# Editing a nanobody against a bacterial thioredoxin domain-containing protein

The target was a thioredoxin domain-containing protein from bacteria. Its site consisted of helical stretches and adjoining loops, where aromatic side chains lay among several glutamates.

Target sequence: MDNLIQLITPDNFSEEVIYEKKPVLLFCMPQDDDFSSQIKSITDIARHYGTELKVGYLEEDSIEIFKKRLGFSGTPTYLFFLEGKEINRLLGLTDHTRLEKFVFEIMEQAAGESAETS

Starting nanobody (VHH) sequence: QVQLVESGGALVQPGGSLRLSCAASGFTVNEYVMRWYRQAPGKEREWVAGMLLSSGLTSYEDSVKGRFTISRDDARNTVYLQMNSLKPEDTAVYYCNVNIGGRYWGQGTQVTVSS

In silico complex, binder last:
């Protein structure tokens, strides 16, 4: 629908995640029966942050590459990056409330670690 | 258009209390994350607290935890910062902030804690 979620491939990972200055939430899962519920939750949650948060879907055809590269074994997997470093992850199917809290706590941590100059 | 207006800043004695208000227009205070920041003279603006407006989840900077509380009033489209047990180091201009399609700030309200 809208462009809240960016496709992340092995080729664009450095540009879109490692060199991204703002927080990045990545999720990895096949487009199976659970996909629509998870993507709906992520989209609803991302809307609360506007341009403050980048959300990336790890390319389905590259799941096995990302498992090796990022060090996870199952799906769904959610990975949170700040300034090119993974700072937390959430493993397995989750509900809207748990994912919402996961994202909020990290986004406020990020706000507290950044100095704001006007 | 999104607009934020802070109010309630005052001169108070140490140990006193104040409630700051952030009146919002151009969006409803039931979506997004609203944050309070403060800026003391000669310092960078720093995060104080945040609230996820959809759920009421809150988070606080360590030095204010237990003393400051964010709340909201949907009917008035307003977010509050209740500040208790105020200390001289809380002296600052306080700003509310929201990020919707860009970062929006109010003009700030001055809090001064002095004997």
């Amino acid at each position: 629908m809208d462009n809240l979620i960016q496709l992340i491939t092995p080729d664009n990972f450095s540009e879109e995640v490692i060199y991204e200055k703002k927080p990045v939430l990545l999720f990895c899962m096949p487009q199976d029966d659970d996909f629509s519920s998870q993507i709906k939750s992520i989209t609803d949650i991302a809307r609360h942050y506007g341009t403050e948060l980048k959300v990336g879907y790890l390319e389905e055809d590259s799941i096995e590459i990302f498992k090796k590269r990022l060090g996870f074994s199952g799906t769904p997997t959610y990975l949170f990056f700040l300034e090119g470093k993974e700072i937390n992850r959430l493993l397995g199917l989750t509900d809207h409330t748990r994912l919402e809290k996961f994202v909020f706590e990290i986004m406020e941590q990020a706000a507290g670690e950044s100095a704001e100059t006007s | 258009q999104v607009q934020l207006v802070e109010s309630g800043g005052a001169l108070v004695q140490p140990g006193g209390s104040l409630r700051l208000s952030c009146a919002a227009s151009g969006f409803t205070v039931n979506e997004y994350v609203m944050r309070w920041y403060r800026q003391a003279p000669g310092k960078e603006r720093e995060w104080v607290a945040g609230m996820l407006l959809s759920s009421g989840l809150t988070s606080y900077e360590d030095s204010v935890k237990g003393r400051f509380t964010i709340s909201r009033d949907d009917a008035r489209n307003t977010v509050y910062l209740q500040m208790n047990s105020l200390k001289p180091e809380d002296t600052a201009v306080y700003y509310c902030n929201v990020n919707i399609g860009g970062r929006y700030w109010g003009q700030g309200t001055q809090v001064t804690v002095s004997s």

All structures and binding outcomes here were predicted by computer, and none was measured. Numbering runs sequentially along each chain and follows no antibody scheme.

In the starting model, the binder's CDR1 met target H48 and Y49 and formed salt bridges with target E52 and E108. CDR2 covered the helical surface around target F104, while CDR3 reached target E52 and E116. Framework residues lay along the target from E108 to E116. Each trial edited the baseline, meaning the best design at that point.

## Trial 1: R103Q

With R103Q in CDR3, the nanobody was predicted to bind far more weakly. Binder R103 had formed a salt bridge with E116 in the target's C-terminal loop. Neutral glutamine cannot supply that charge pairing, which may have mattered, but the variant could not be placed reliably enough to read its contacts. The baseline kept R103.

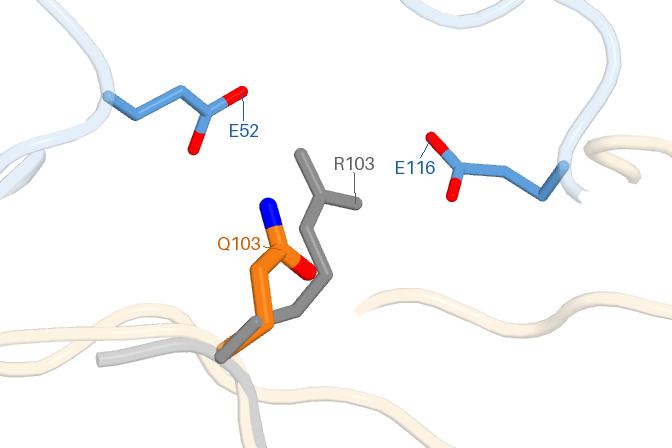
R103Q laid onto the earlier design's pose, with the old side chain in gray, the new one in orange and target E52 and E116 in blue. Only one of the repeated predictions is pictured each time, with dashes for its possible hydrogen bonds; the description keeps to bonds found in a majority of the models.

## Trial 2: S59W

The CDR2 edit S59W made the modelled interaction much weaker and was dropped. The small serine had rested against target F104 and E108, whereas the tryptophan variant had no dependable binding orientation. An indole ring was probably too bulky for a position so close to the helix.

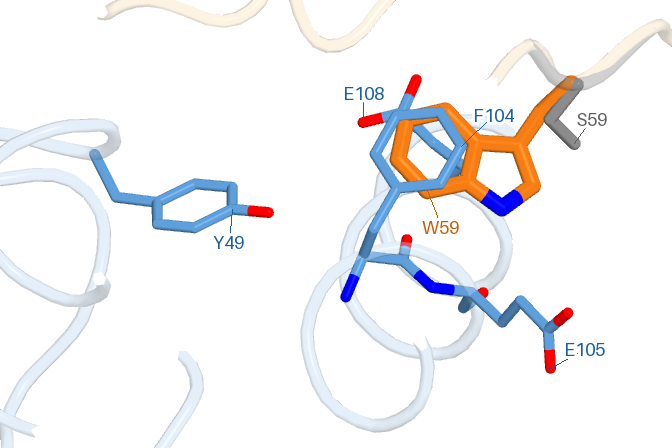
S59W laid onto the earlier design's pose, beside target Y49, F104, E105 and E108.

## Trial 3: L52S

After L52S in CDR2, the modelled interaction got weaker. Leucine had lain against target H48, E100 and F104. Serine kept the F104 contact and hydrogen-bonded to E100, but no longer reached H48.

Around target H48, binder Y32 lost contact, binder L53 gained it, and the backbone of binder E31 formed a hydrogen bond. Binder I100 also gained a backbone hydrogen bond with target T51. In this design, the additions apparently did not make up for the lost packing, and L52 stayed.

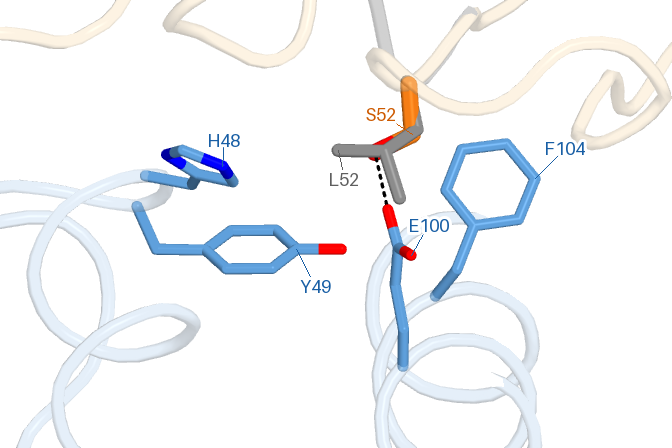
L52S with target H48, Y49, E100 and F104.

## Trial 4: S55I

The variant carrying S55I in CDR2 was predicted to bind much more weakly and was set aside. Serine had only grazed target E100. Isoleucine pressed against it, while binder L52 lost its contact with target H48. A branched hydrocarbon is a poor partner for a carboxylate, and its bulk may also have shifted the loop.

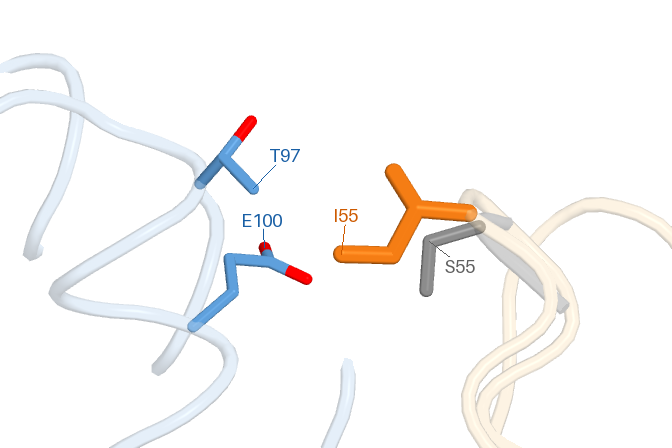
S55I with target T97 and E100.

## Trial 5: L57I

L57I, also in CDR2, weakened the modelled interaction. Both isomers contacted target K101 and F104, but with isoleucine, binder Y32 and L52 no longer touched target H48. Branching closer to the backbone may have changed how the loop sat, at a cost elsewhere in the interface. Leucine was retained.

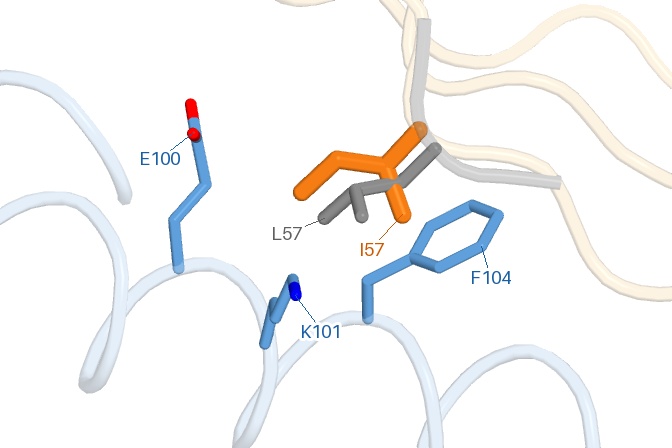
L57I with target E100, K101 and F104.

## Trial 6: L57F

L57F left predicted binding about the same. Phenylalanine preserved leucine's contacts with target K101 and F104 and also reached target E100. The position seemed to have room for a larger hydrophobic group, but the wider contact brought no clear benefit, so the baseline did not change.

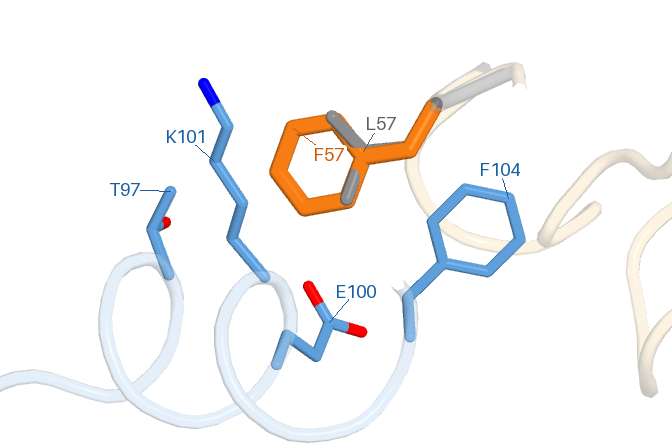
L57F with target T97, E100, K101 and F104.

## Trial 7: I100Q

With I100Q in CDR3, the design was predicted to bind more weakly. Old and new residues alike only brushed the target loop at G50 and T51, although binder Y32 lost its contact with target H48. The local contacts did not explain the decline; isoleucine may have helped shape CDR3 in a way that flexible, polar glutamine could not. The edit was discarded.

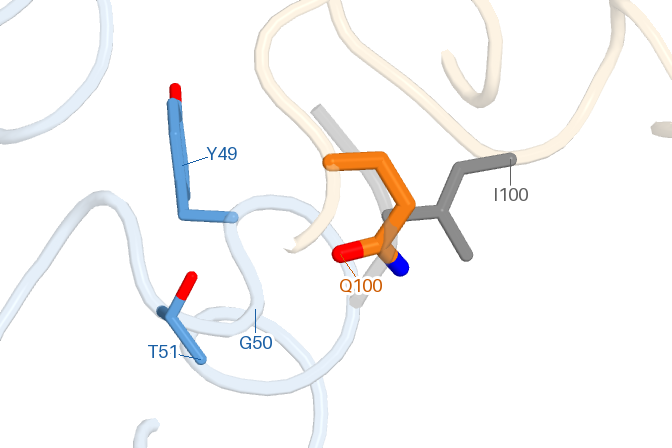
I100Q with target Y49, G50 and T51.

## Trial 8: G101D

The CDR3 edit G101D made the modelled interaction stronger. Aspartate, like glycine, had only marginal contact with target T51, but neighbouring binder I100 gained a backbone-to-backbone hydrogen bond with that residue. Replacing a flexible glycine may have steadied the loop in a suitable shape.

The salt bridge from binder R103 to target E116 disappeared, which suggested that its loss alone might not explain trial 1. G101D was carried forward into the new baseline.

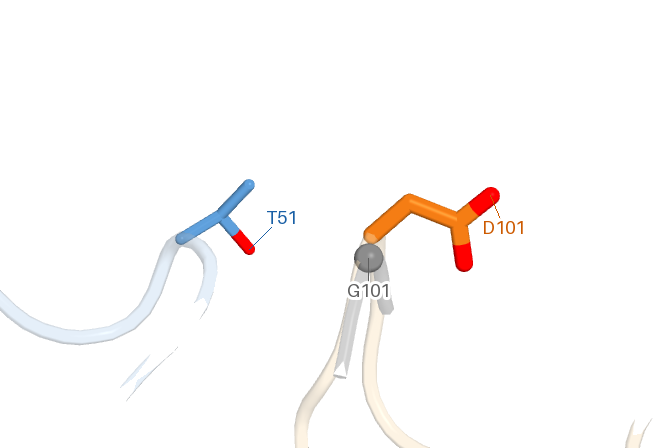
G101D with target T51.

## Trial 9: I100V

Predicted binding was essentially unchanged by I100V. Valine kept the backbone hydrogen bond with target T51, and binder N99 gained a hydrogen bond to the T51 backbone. Taken with the glutamine result, this suggested that a hydrophobic, beta-branched residue suited the position, with its exact length mattering less. The baseline kept I100.

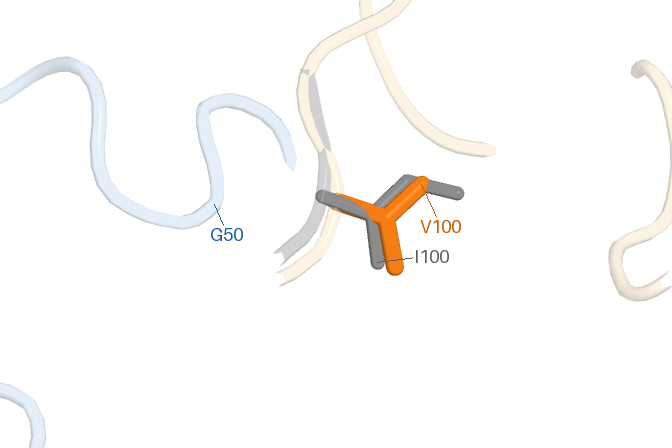
I100V with target G50.

## Trial 10: S54R

The modelled interaction got weaker with S54R in CDR2. Serine had hydrogen-bonded to target H48, whereas arginine simply leaned against it. Binder Y32 lost its H48 contact, although the binder E31 backbone gained a hydrogen bond there and binder L57 reached target E100. The long side chain may have disturbed the arrangement around the histidine, and it was not kept.

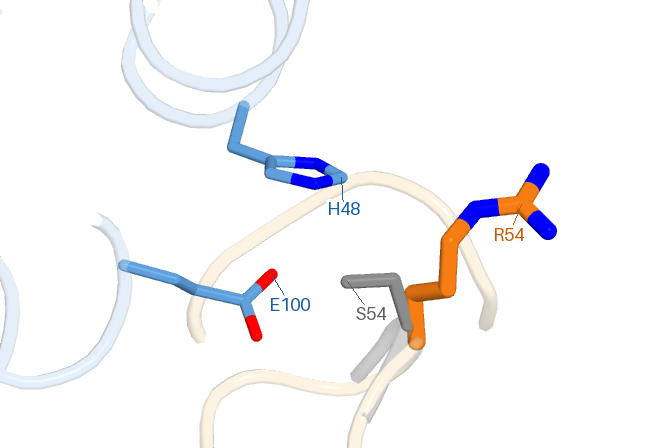
S54R with target H48 and E100.

## Trial 11: R35N

R35N in CDR1 gave a design predicted to bind far more weakly. Arginine had formed salt bridges with target E52 and E108 and lain against the latter, linking a loop and a helix of the site. No trustworthy complex emerged for the variant. Asparagine is short and neutral, so it probably could neither span these glutamates nor offset their charge. R35 remained.

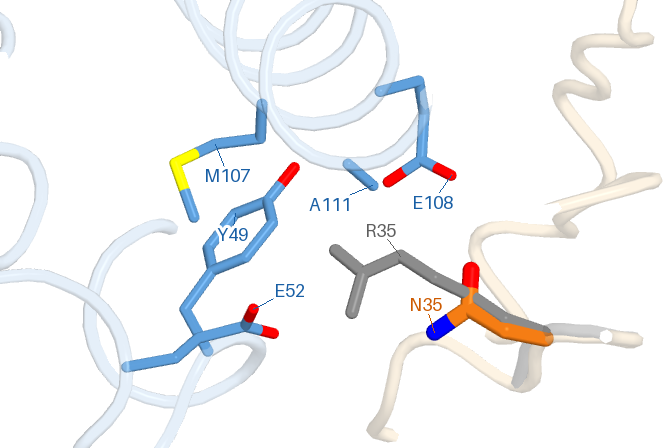
R35N laid onto the earlier design's pose, near target Y49, E52, M107, E108 and A111.

## Trial 12: G50I

After G50I in CDR2, the modelled interaction became much weaker. Binder G50 had sat just within reach of target F104 and E108, and the variant's placement was too uncertain to interpret. As with S59W, the likely cause was added bulk where the binder closely approached the helix. The baseline kept its glycine.

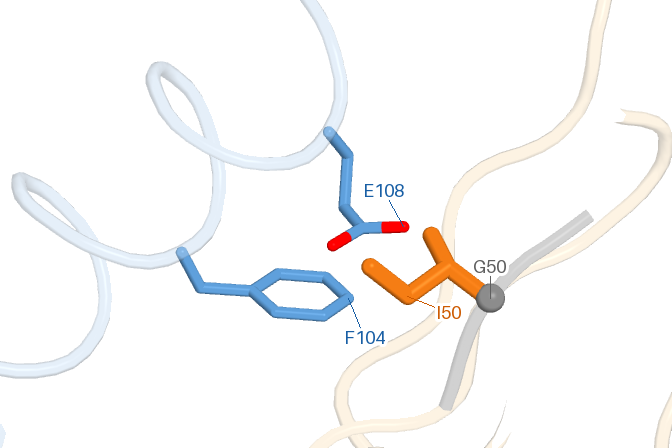
G50I laid onto the earlier design's pose, next to target F104 and E108.

## Trial 13: L53V

With L53V in CDR2, the nanobody was predicted to bind more tightly. Neither leucine nor valine touched the target consistently. Elsewhere, target H48 exchanged its hydrogen bond with binder S54 for one with the backbone of binder E31. The benefit may have come indirectly through loop shape, though the contacts did not settle this. L53V joined G101D in the baseline.

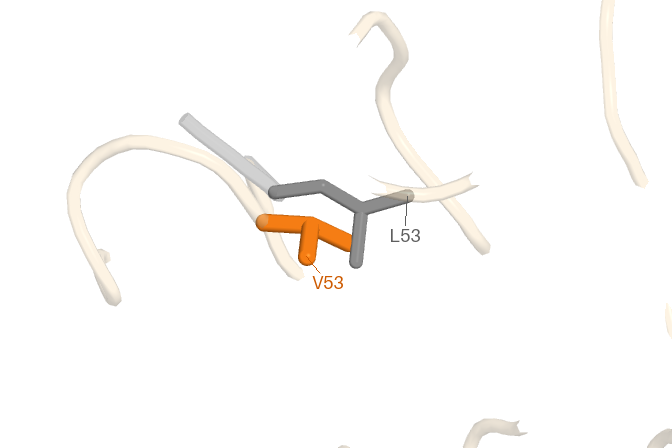
L53V, with no target residue close enough to be drawn.

## Trial 14: D101T

D101T in CDR3 made little difference to the modelled interaction. Threonine skimmed target T51 just as aspartate had. The earlier gain at this position therefore seemed to owe more to replacing glycine than to adding negative charge. D101 stayed in the baseline.

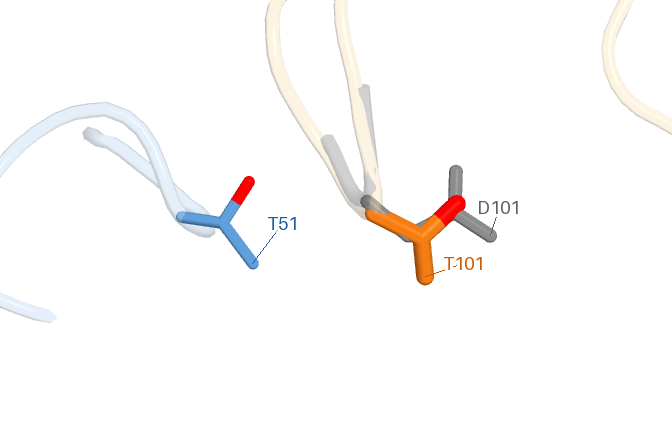
D101T with target T51.

## Trial 15: L52S

L52S, now made on the baseline containing V53 and D101, was predicted to bind about as tightly as that baseline. Serine kept leucine's contact with target F104 but gave up those with H48 and E100, and binder E31 lost its backbone hydrogen bond to H48. In exchange, binder V53 met target H48, while binder S55 and the backbone of binder S54 hydrogen-bonded to target E100.

This rearrangement may have compensated for the smaller side chain. The contrast with trial 3 suggested that the edit's cost depended on the surrounding sequence. L52 was retained.

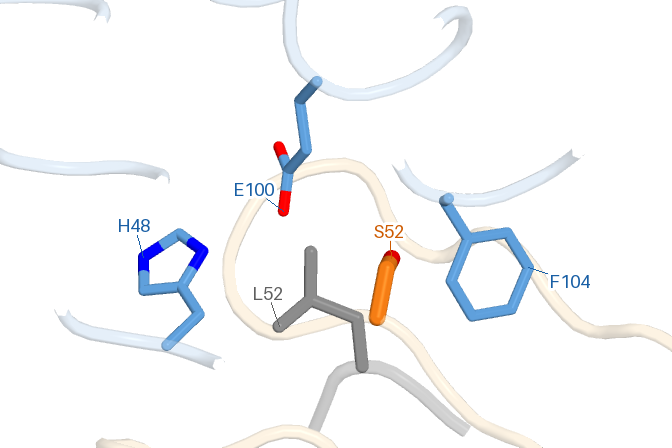
L52S with target H48, E100 and F104.

## Trial 16: E31N

The modelled interaction held roughly steady with E31N in CDR1. Both residues hydrogen-bonded to target H48 through their backbone, which plausibly explained why the side-chain change mattered so little. The edit was not carried forward.

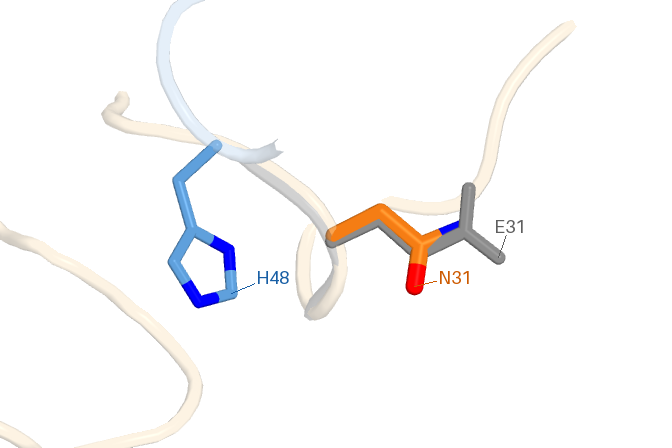
E31N with target H48.

## The final design: L53V and G101D

The best design overall carried L53V and G101D. It was predicted to bind far more tightly than the starting nanobody, and its interface was modelled with confidence.

Final sequence: QVQLVESGGALVQPGGSLRLSCAASGFTVNEYVMRWYRQAPGKEREWVAGMLVSSGLTSYEDSVKGRFTISRDDARNTVYLQMNSLKPEDTAVYYCNVNIDGRYWGQGTQVTVSS

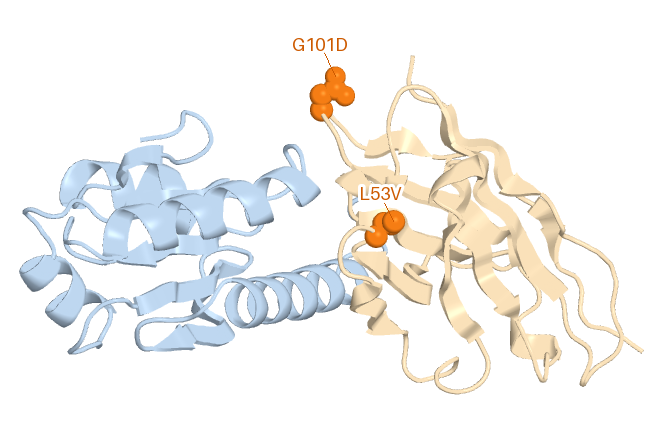
The whole final complex, with the target in pale blue, the binder in pale orange and the side chains that differ from the start as orange spheres.

## What the predictions favored against this target

The predictions favored a long, positive side chain at binder position 35, pairing with target E52 and E108. Binder N99 and W47 hydrogen-bonded to those glutamates respectively, though neither was edited. Arginine was also strongly preferred to glutamine at binder 103 in the starting design, although its salt bridge did not persist.

Around target F104, the models favored small residues at binder 50 and 59, leucine or phenylalanine at 57, and leucine at 52, where serine was tolerated only in the later baseline. Target H48 and T51 were held in large part by the binder's backbone, through E31 and V33 for the histidine and I100 for the threonine. Valine at binder 53, isoleucine or valine at 100, and aspartate or threonine at 101 suited this arrangement, probably by shaping the loops.

The binder changes to avoid, by these predictions, were replacing R35 or R103 with a neutral amide, adding bulk at 50, 54, 55 or 59, and placing isoleucine at 57 or glutamine at 100. Several designs with weaker predicted binding lost the contact of binder Y32 or L52 with target H48, so keeping that histidine well covered also appeared to be favored.